Mutating a nanobody against a DUF4160 domain-containing protein

The target is a DUF4160 domain-containing protein from Azospirillum sp. TSO22-1.

Target sequence: MPTVHRQDGFRFYFYSHEPNEPAHVHVDRSGASAKVWLTPVQVAVNMGYSAHELTEVLRIVRGRREKLLEEWHGFFGTQG

Starting nanobody, numbered sequentially along the chain: QVQLQESGGGLVQAGGSLRLSCAASGNPVSDMHMGWYRQAPGKEREFVAAIITDGSTNYADSVKGRFTISRDNAKNTVYLQMNSLKPEDTAVYYCASDRGNYWGQGTQVTVSS

Structure prediction before any mutation:
Amino acid sequence: MPTVHRQDGFRFYFYSHEPNEPAHVHVDRSGASAKVWLTPVQVAVNMGYSAHELTEVLRIVRGRREKLLEEWHGFFGTQG
Amino acid sequence: QVQLQESGGGLVQAGGSLRLSCAASGNPVSDMHMGWYRQAPGKEREFVAAIITDGSTNYADSVKGRFTISRDNAKNTVYLQMNSLKPEDTAVYYCASDRGNYWGQGTQVTVSS
């Protein structure tokens, strides 16, 4: 599961075997996790983040959306 | 593809206990984050508990100390042990994973006073 970014204790990564879903990133910290779509940026699944924590996650993802999309297409485009 | 099936719901008196099961197929429960959610009539679905792939857990404040999420990798099943049940725990309970956009069909839990 490639890590694509780390910030403020959050780990941003892809699962290596989800080529048929819209572009998204998984975000883990301290036993909580979220799945966040990239087009547009919105939460798909929240597993234990507070509203404040989700706001921080979304801020980071929005700021890195273009880079995350480039990494997604580079990773899954070459596999598929 | 991941498929989830909840079971174990029912009618129980306040103070009682119930264990919900979520049988998964299509992917090992150890390889995905798993969660329980609930939805009461007229309300939005709310987070209850999660177990992360590394085995760590987290809970909504309203259920801490009363509910326990666990998994059995050999049976590919996630459980929600619910103790000290209250009428406000009455809801349809859903199992979910972060692999794909799959939800189970839900299982009704009704807590009578």

All structures and effects described here come from computation, not experiment.

1. Does changing the binder's R to F at position 99, in CDR3, enhance predicted affinity over the starting design? Yes, it does. Arginine rests against target Y15 alone, while phenylalanine also reaches H17 and P19. Binder H33, T53 and N58 gain contacts, though G100 loses a backbone hydrogen bond to target E21. Either adding the ring or removing the positive charge could be responsible. This variant becomes the incumbent, the design to beat.

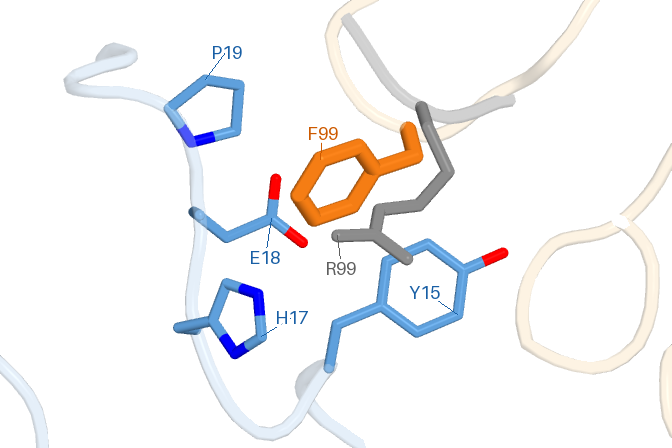
R to F at position 99 beside target Y15, H17, E18 and P19, with the old side chain gray, the new one orange and target residues blue. Each close-up shows one of several predicted models, with close polar atoms joined by dashes; the text counts only contacts that most of the models share.

2. Is predicted binding increased, decreased or unchanged by D to T at position 31, in CDR1? Greatly decreased. Aspartate only grazes target M1 and Y15, yet with threonine the binder cannot be placed reliably. Such faint contacts do not explain the loss, though branching next to the backbone might disturb the loop. The incumbent stays.

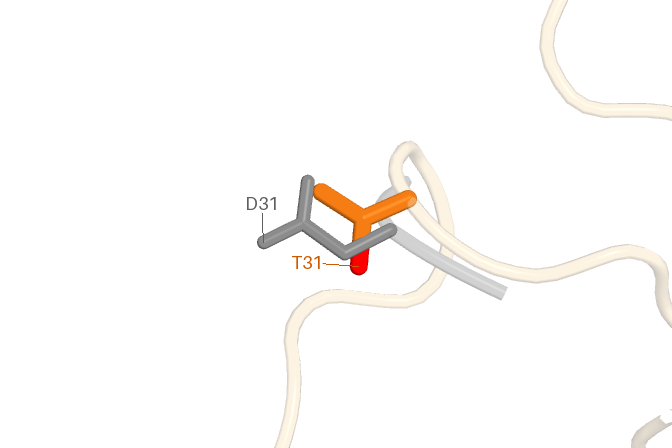
D to T at position 31, with no target residue near enough to draw.

3. In which direction does Y to M at position 102, in CDR3, push predicted binding? Upward. Neither side chain touches the target consistently, but the neighboring binder residue N101 now lies against target K35. The benefit is probably indirect, with flexible methionine letting the loop settle differently. The mutation is kept.

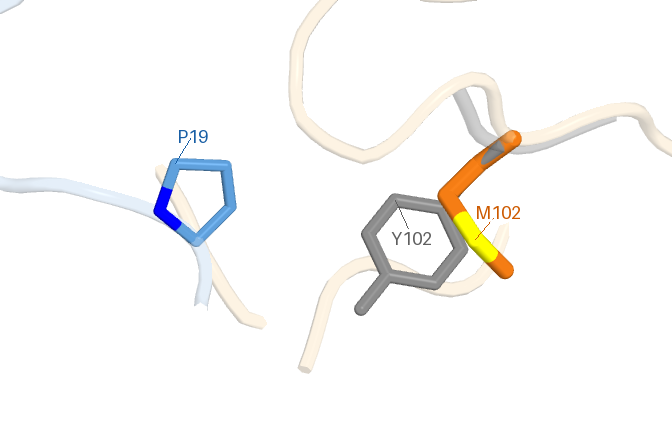
Y to M at position 102, shown with target P19.

4. Would N to W at position 101, also in CDR3, be expected to make a weaker binder? Yes, much weaker. Asparagine both hydrogen-bonds to target K35 and sits against it, whereas tryptophan leaves no trustworthy model of the complex. A bulky ring with no oxygen to accept lysine's hydrogen bond seems a poor substitute. Asparagine remains.

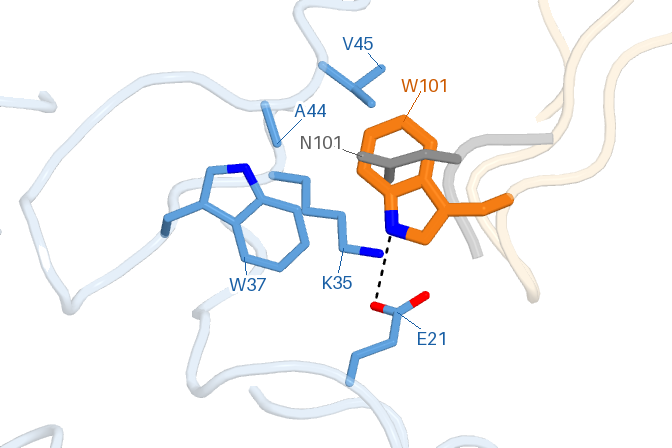
N to W at position 101 among target E21, K35, W37, A44 and V45.

5. Which is predicted to bind more tightly, the incumbent or the variant with F to W at position 99? Neither; they look equivalent. Both CDR3 rings cover target Y15, H17 and P19, so the larger one apparently fits without finding anything more to hold. Phenylalanine is retained.

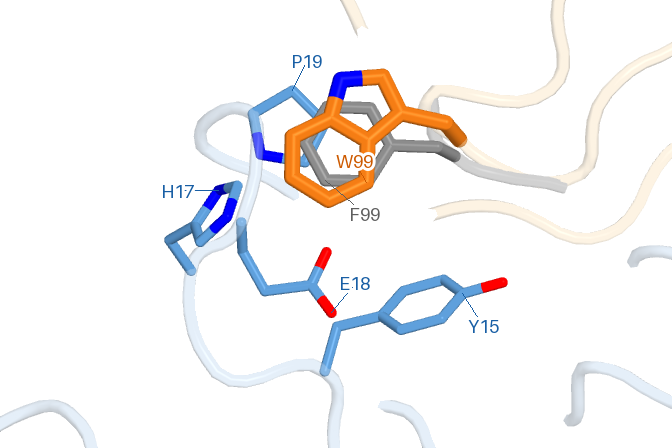
F to W at position 99 next to target Y15, H17, E18 and P19.

6. For H to N at position 33, in CDR1, what is the direction of any change in predicted binding? Sharply upward. Histidine hydrogen-bonds to target Y13, D28 and S33. Asparagine gives up D28 but keeps the others and adds a bond to Y15, while preserving the backbone bond to Y15 and the contact with target M47. Binder M32 also settles against Y15. The compact amide likely matches this polar cluster better than a ring does. This is the new incumbent.

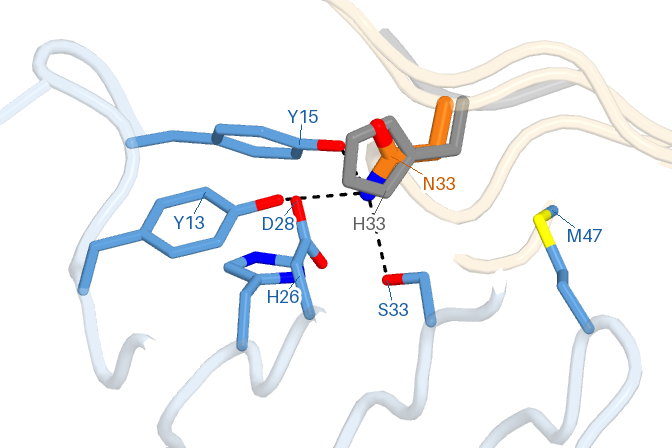
H to N at position 33 amid target Y13, Y15, H26, D28, S33 and M47.

7. Does the variant with I to H at position 52, in CDR2, show enhanced predicted affinity over the incumbent? No, diminished. Isoleucine simply leans on target G31. Histidine spreads across target D28, G31, A32 and S33, hydrogen-bonding to D28 and the G31 backbone. These additions do not account for the decline, but they may fail to repay the cost of stripping water from polar groups. Isoleucine stays.

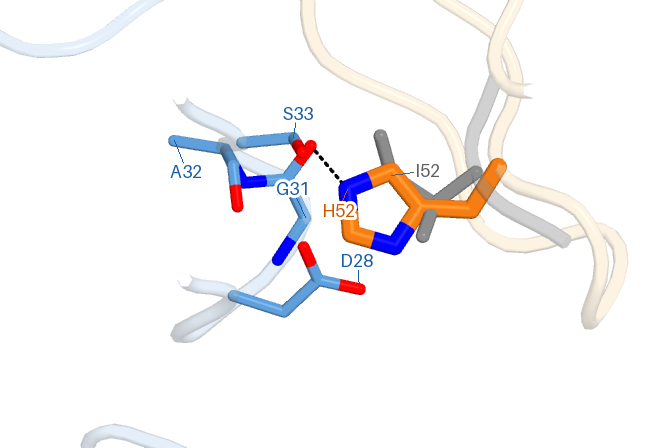
I to H at position 52 near target D28, G31, A32 and S33.

8. How would you classify the computed effect on binding of G to L at position 35, in CDR1? It is a decrease. Glycine hardly meets target M47, while leucine presses against it. Binder I52 gains target S33, but binder Y37 loses its hydrogen bond to the target's N46 backbone, and binder F47 and N58 lose target G48 and G31, respectively. The added side chain seems to shift the surrounding surfaces out of register, and it is dropped.

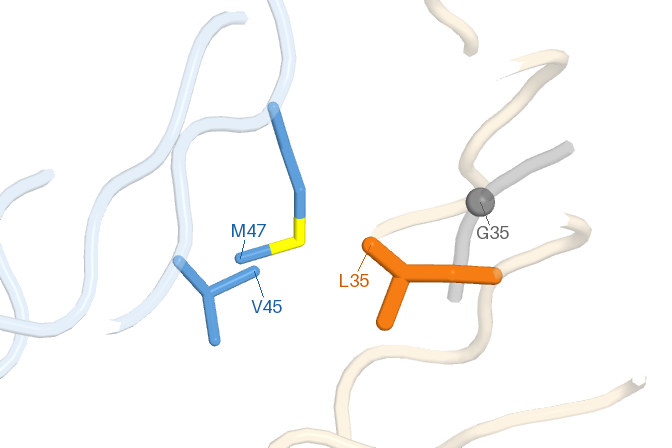
G to L at position 35 alongside target V45 and M47.

9. Which way does D to S at position 98, in CDR3, move predicted binding? Downward. Aspartate hydrogen-bonds to target Y15 and H26, bonds through its backbone to K35, and nestles among these residues, V45 and M47. Serine holds only Y15 and K35, and binder M32 slips off Y15. A short, neutral hydroxyl probably cannot replace the carboxylate's reach or its charge near lysine. The incumbent stands.

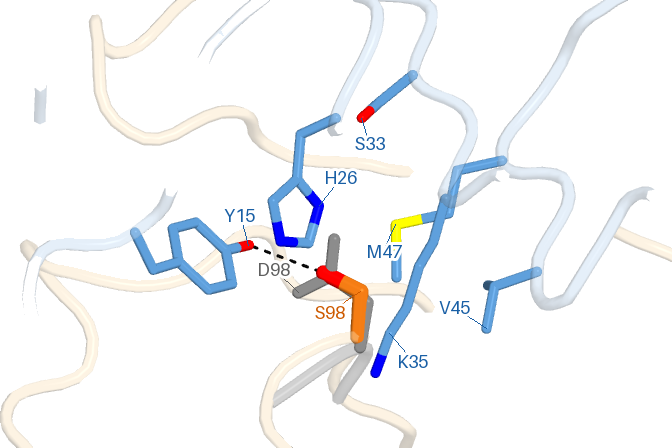
D to S at position 98 with target Y15, H26, S33, K35, V45 and M47.

10. Might N to M at position 58, in CDR2, weaken the binder's predicted hold? Yes, severely. Asparagine fits against target G31 and A32, but methionine yields no dependable binding arrangement. A longer, nonpolar side chain may be hard to accommodate against these small residues. The mutation is discarded.

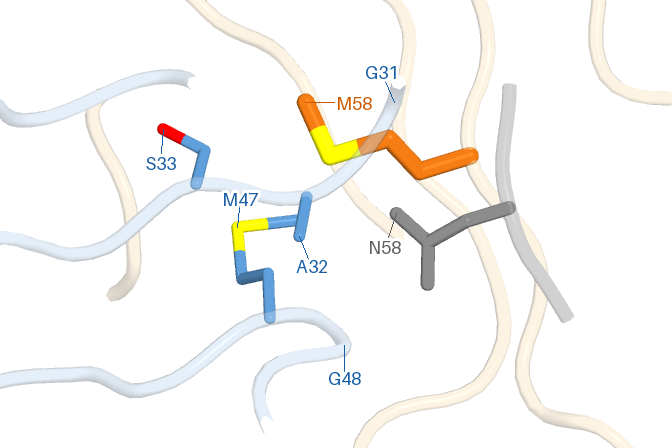
N to M at position 58 facing target G31, A32, S33, M47 and G48.

11. Compare the incumbent with the variant carrying M to F at position 32, in CDR1: which should bind more tightly in the models? The incumbent, which therefore stays. Both side chains lie on target Y15, but with phenylalanine here, binder F99 loses target H17. A rigid ring may crowd a patch that pliable methionine shares more easily.

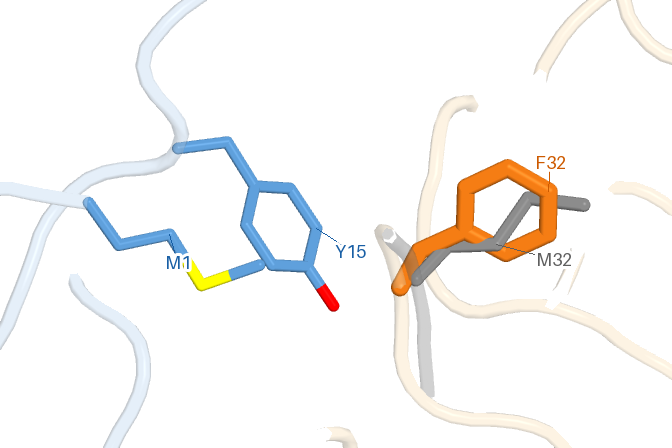
M to F at position 32 beside target M1 and Y15.

12. What change in binding, if any, is computed for G to I at position 100, in CDR3? Binding deteriorates. Glycine skims target P19, E21 and K35. Isoleucine makes firmer contact with P19, but binder F99 parts from target H17. The loop may need glycine's small size or backbone freedom, and the incumbent keeps it.

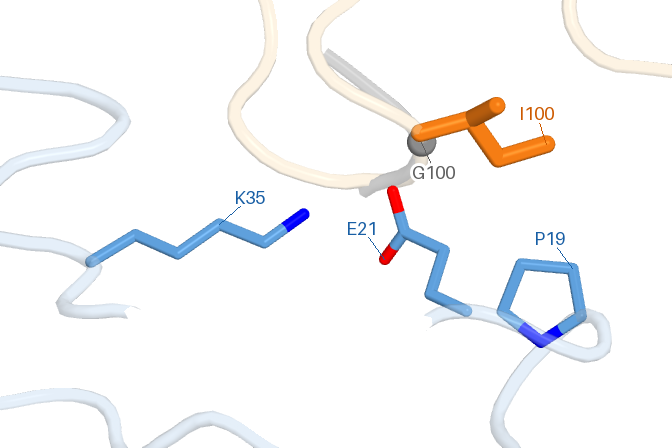
G to I at position 100 near target P19, E21 and K35.

13. Is predicted affinity enhanced by D to L at position 31? No, it is comparable. Like aspartate, leucine just brushes target M1 and Y15, although binder M32 loses its contact with Y15. The charge at this CDR1 site thus appears dispensable. Both residues branch farther from the backbone than threonine, which suggests that shape matters more. The incumbent is unchanged.

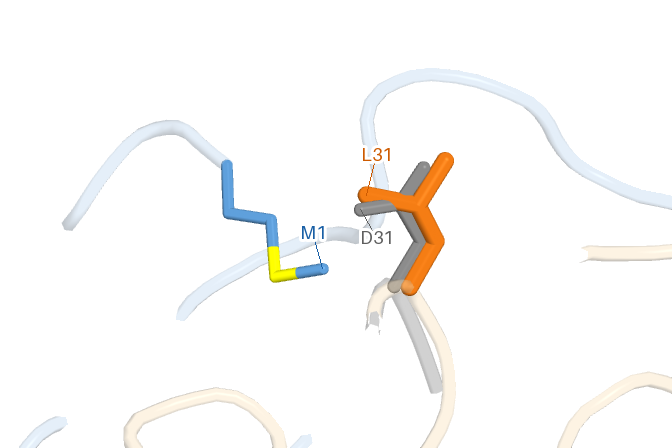
D to L at position 31, shown with target M1.

14. Does F to D at position 99 leave predicted binding increased, decreased or unchanged? Essentially unchanged. Phenylalanine, which in the incumbent covers target Y15, H17, E18 and P19, gives way to a hydrogen bond from aspartate to H17, and binder D98 packs less against target H26. The new bond may offset the lost packing. Since a ring is not required, the earlier gain here may owe much to removing arginine. Phenylalanine carries forward.

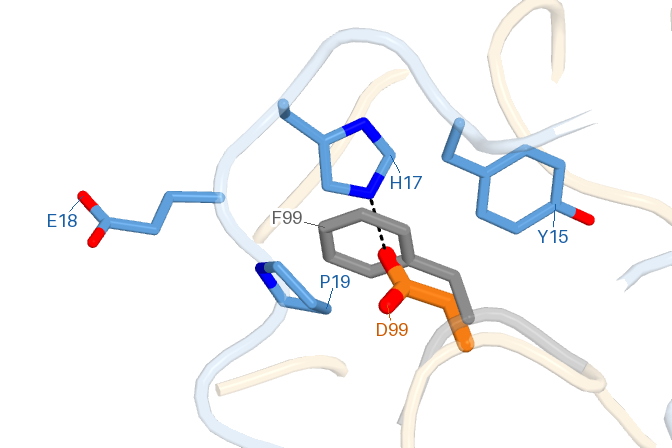
F to D at position 99 opposite target Y15, H17, E18 and P19.

15. Where does I to L at position 52 push predicted binding? Nowhere; it stays put. Leucine keeps isoleucine's contact with target G31 and extends to target D28 and S33. Together with the histidine result, this suggests that an aliphatic side chain suits this CDR2 site and that touching more residues brings no reward in itself. The incumbent holds.

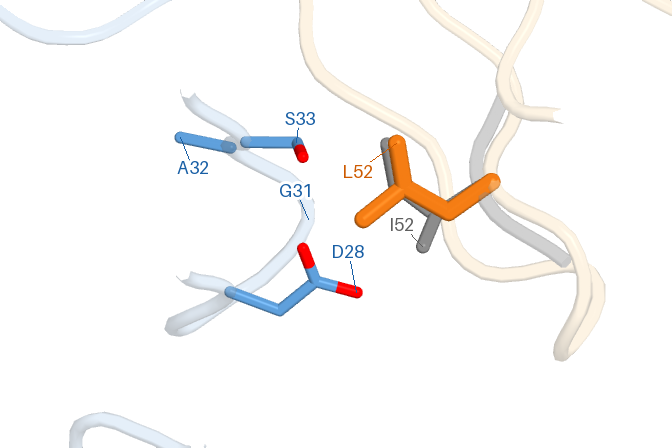
I to L at position 52 by target D28, G31, A32 and S33.

16. Is G to S at position 35 expected to give a weaker binder? Yes, a far weaker one. Glycine sits at the edge of contact with target M47, and serine produces no credible docked structure. With leucine also unfavorable, this CDR1 site appears to prefer no side chain, though the contacts do not reveal why the smaller serine fares worse. Glycine remains.

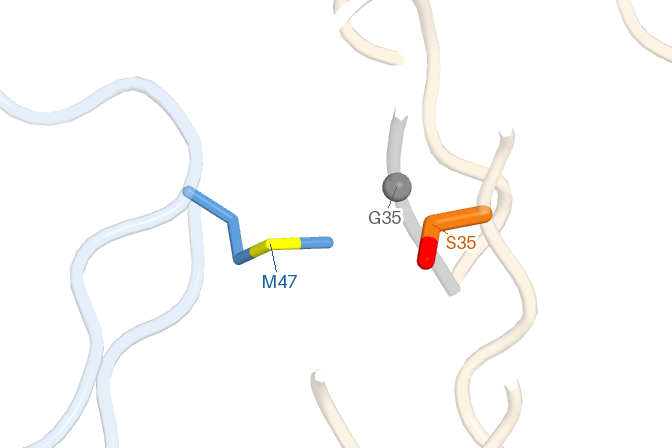
G to S at position 35 next to target M47.

17. Which has the tighter modelled binding, the variant with D to Q at position 98 or the incumbent? The incumbent, by a wide margin. Glutamine keeps target H26 and bonds to Y13, but abandons aspartate's contacts with Y15, K35, V45 and M47. Binder M32 and N33 also lose Y15, and new contacts from binder N33, S56 and F99 do not compensate. Like serine, glutamine lacks the negative charge, and its extra length may further disrupt the network around Y15. It is rejected.

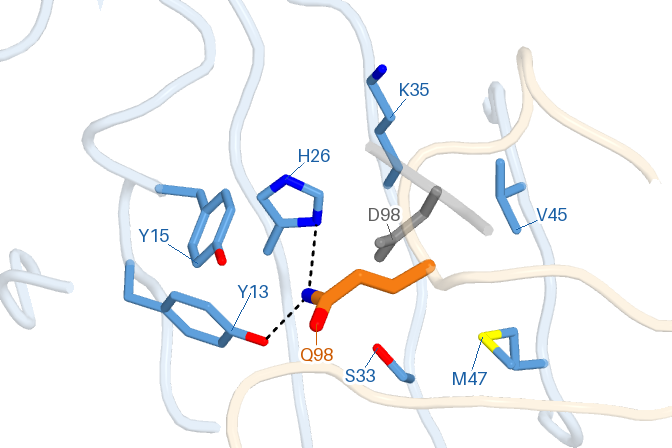
D to Q at position 98 among target Y13, Y15, H26, S33, K35, V45 and M47.

The best design overall combines R to F at position 99, Y to M at position 102 and H to N at position 33. Its interface is modelled with confidence, and it is predicted to bind far better than the starting nanobody.

Final sequence: QVQLQESGGGLVQAGGSLRLSCAASGNPVSDMNMGWYRQAPGKEREFVAAIITDGSTNYADSVKGRFTISRDNAKNTVYLQMNSLKPEDTAVYYCASDFGNMWGQGTQVTVSS

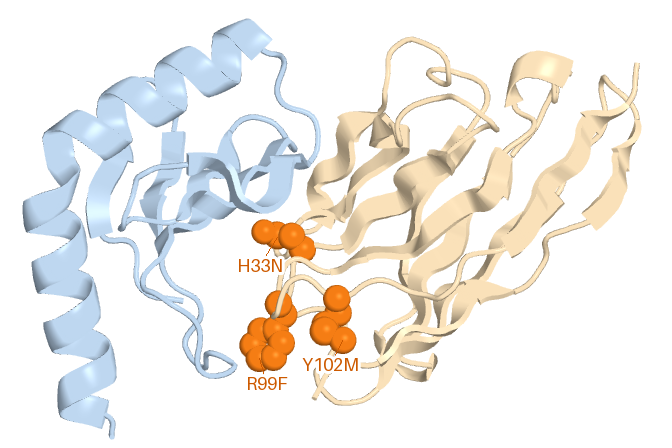
The whole final complex, with the target pale blue, the binder pale orange and side chains that differ from the start as orange spheres.

For this target, the predictions favor a polar core built around its Y15: a compact amide at binder position 33, bonding to target Y13, Y15 and S33, and aspartate at 98, engaging target Y15, H26 and K35. Around that core they favor asparagine at 101 for target K35, asparagine at 58 against target G31 and A32, flexible methionine at 32 and 102, and isoleucine or leucine at 52. Binder Y37, F47 and A50, which are not varied, hold the target's N46 to G48 stretch. Position 99 accepts phenylalanine, tryptophan or aspartate.

The predictions argue against arginine at 99, threonine at 31, histidine at 52, neutral replacements at 98, larger side chains at 32, 58 and 101, and replacing the glycines at 35 and 100. Extra contacts from a single residue count for little, especially when its neighbors lose theirs.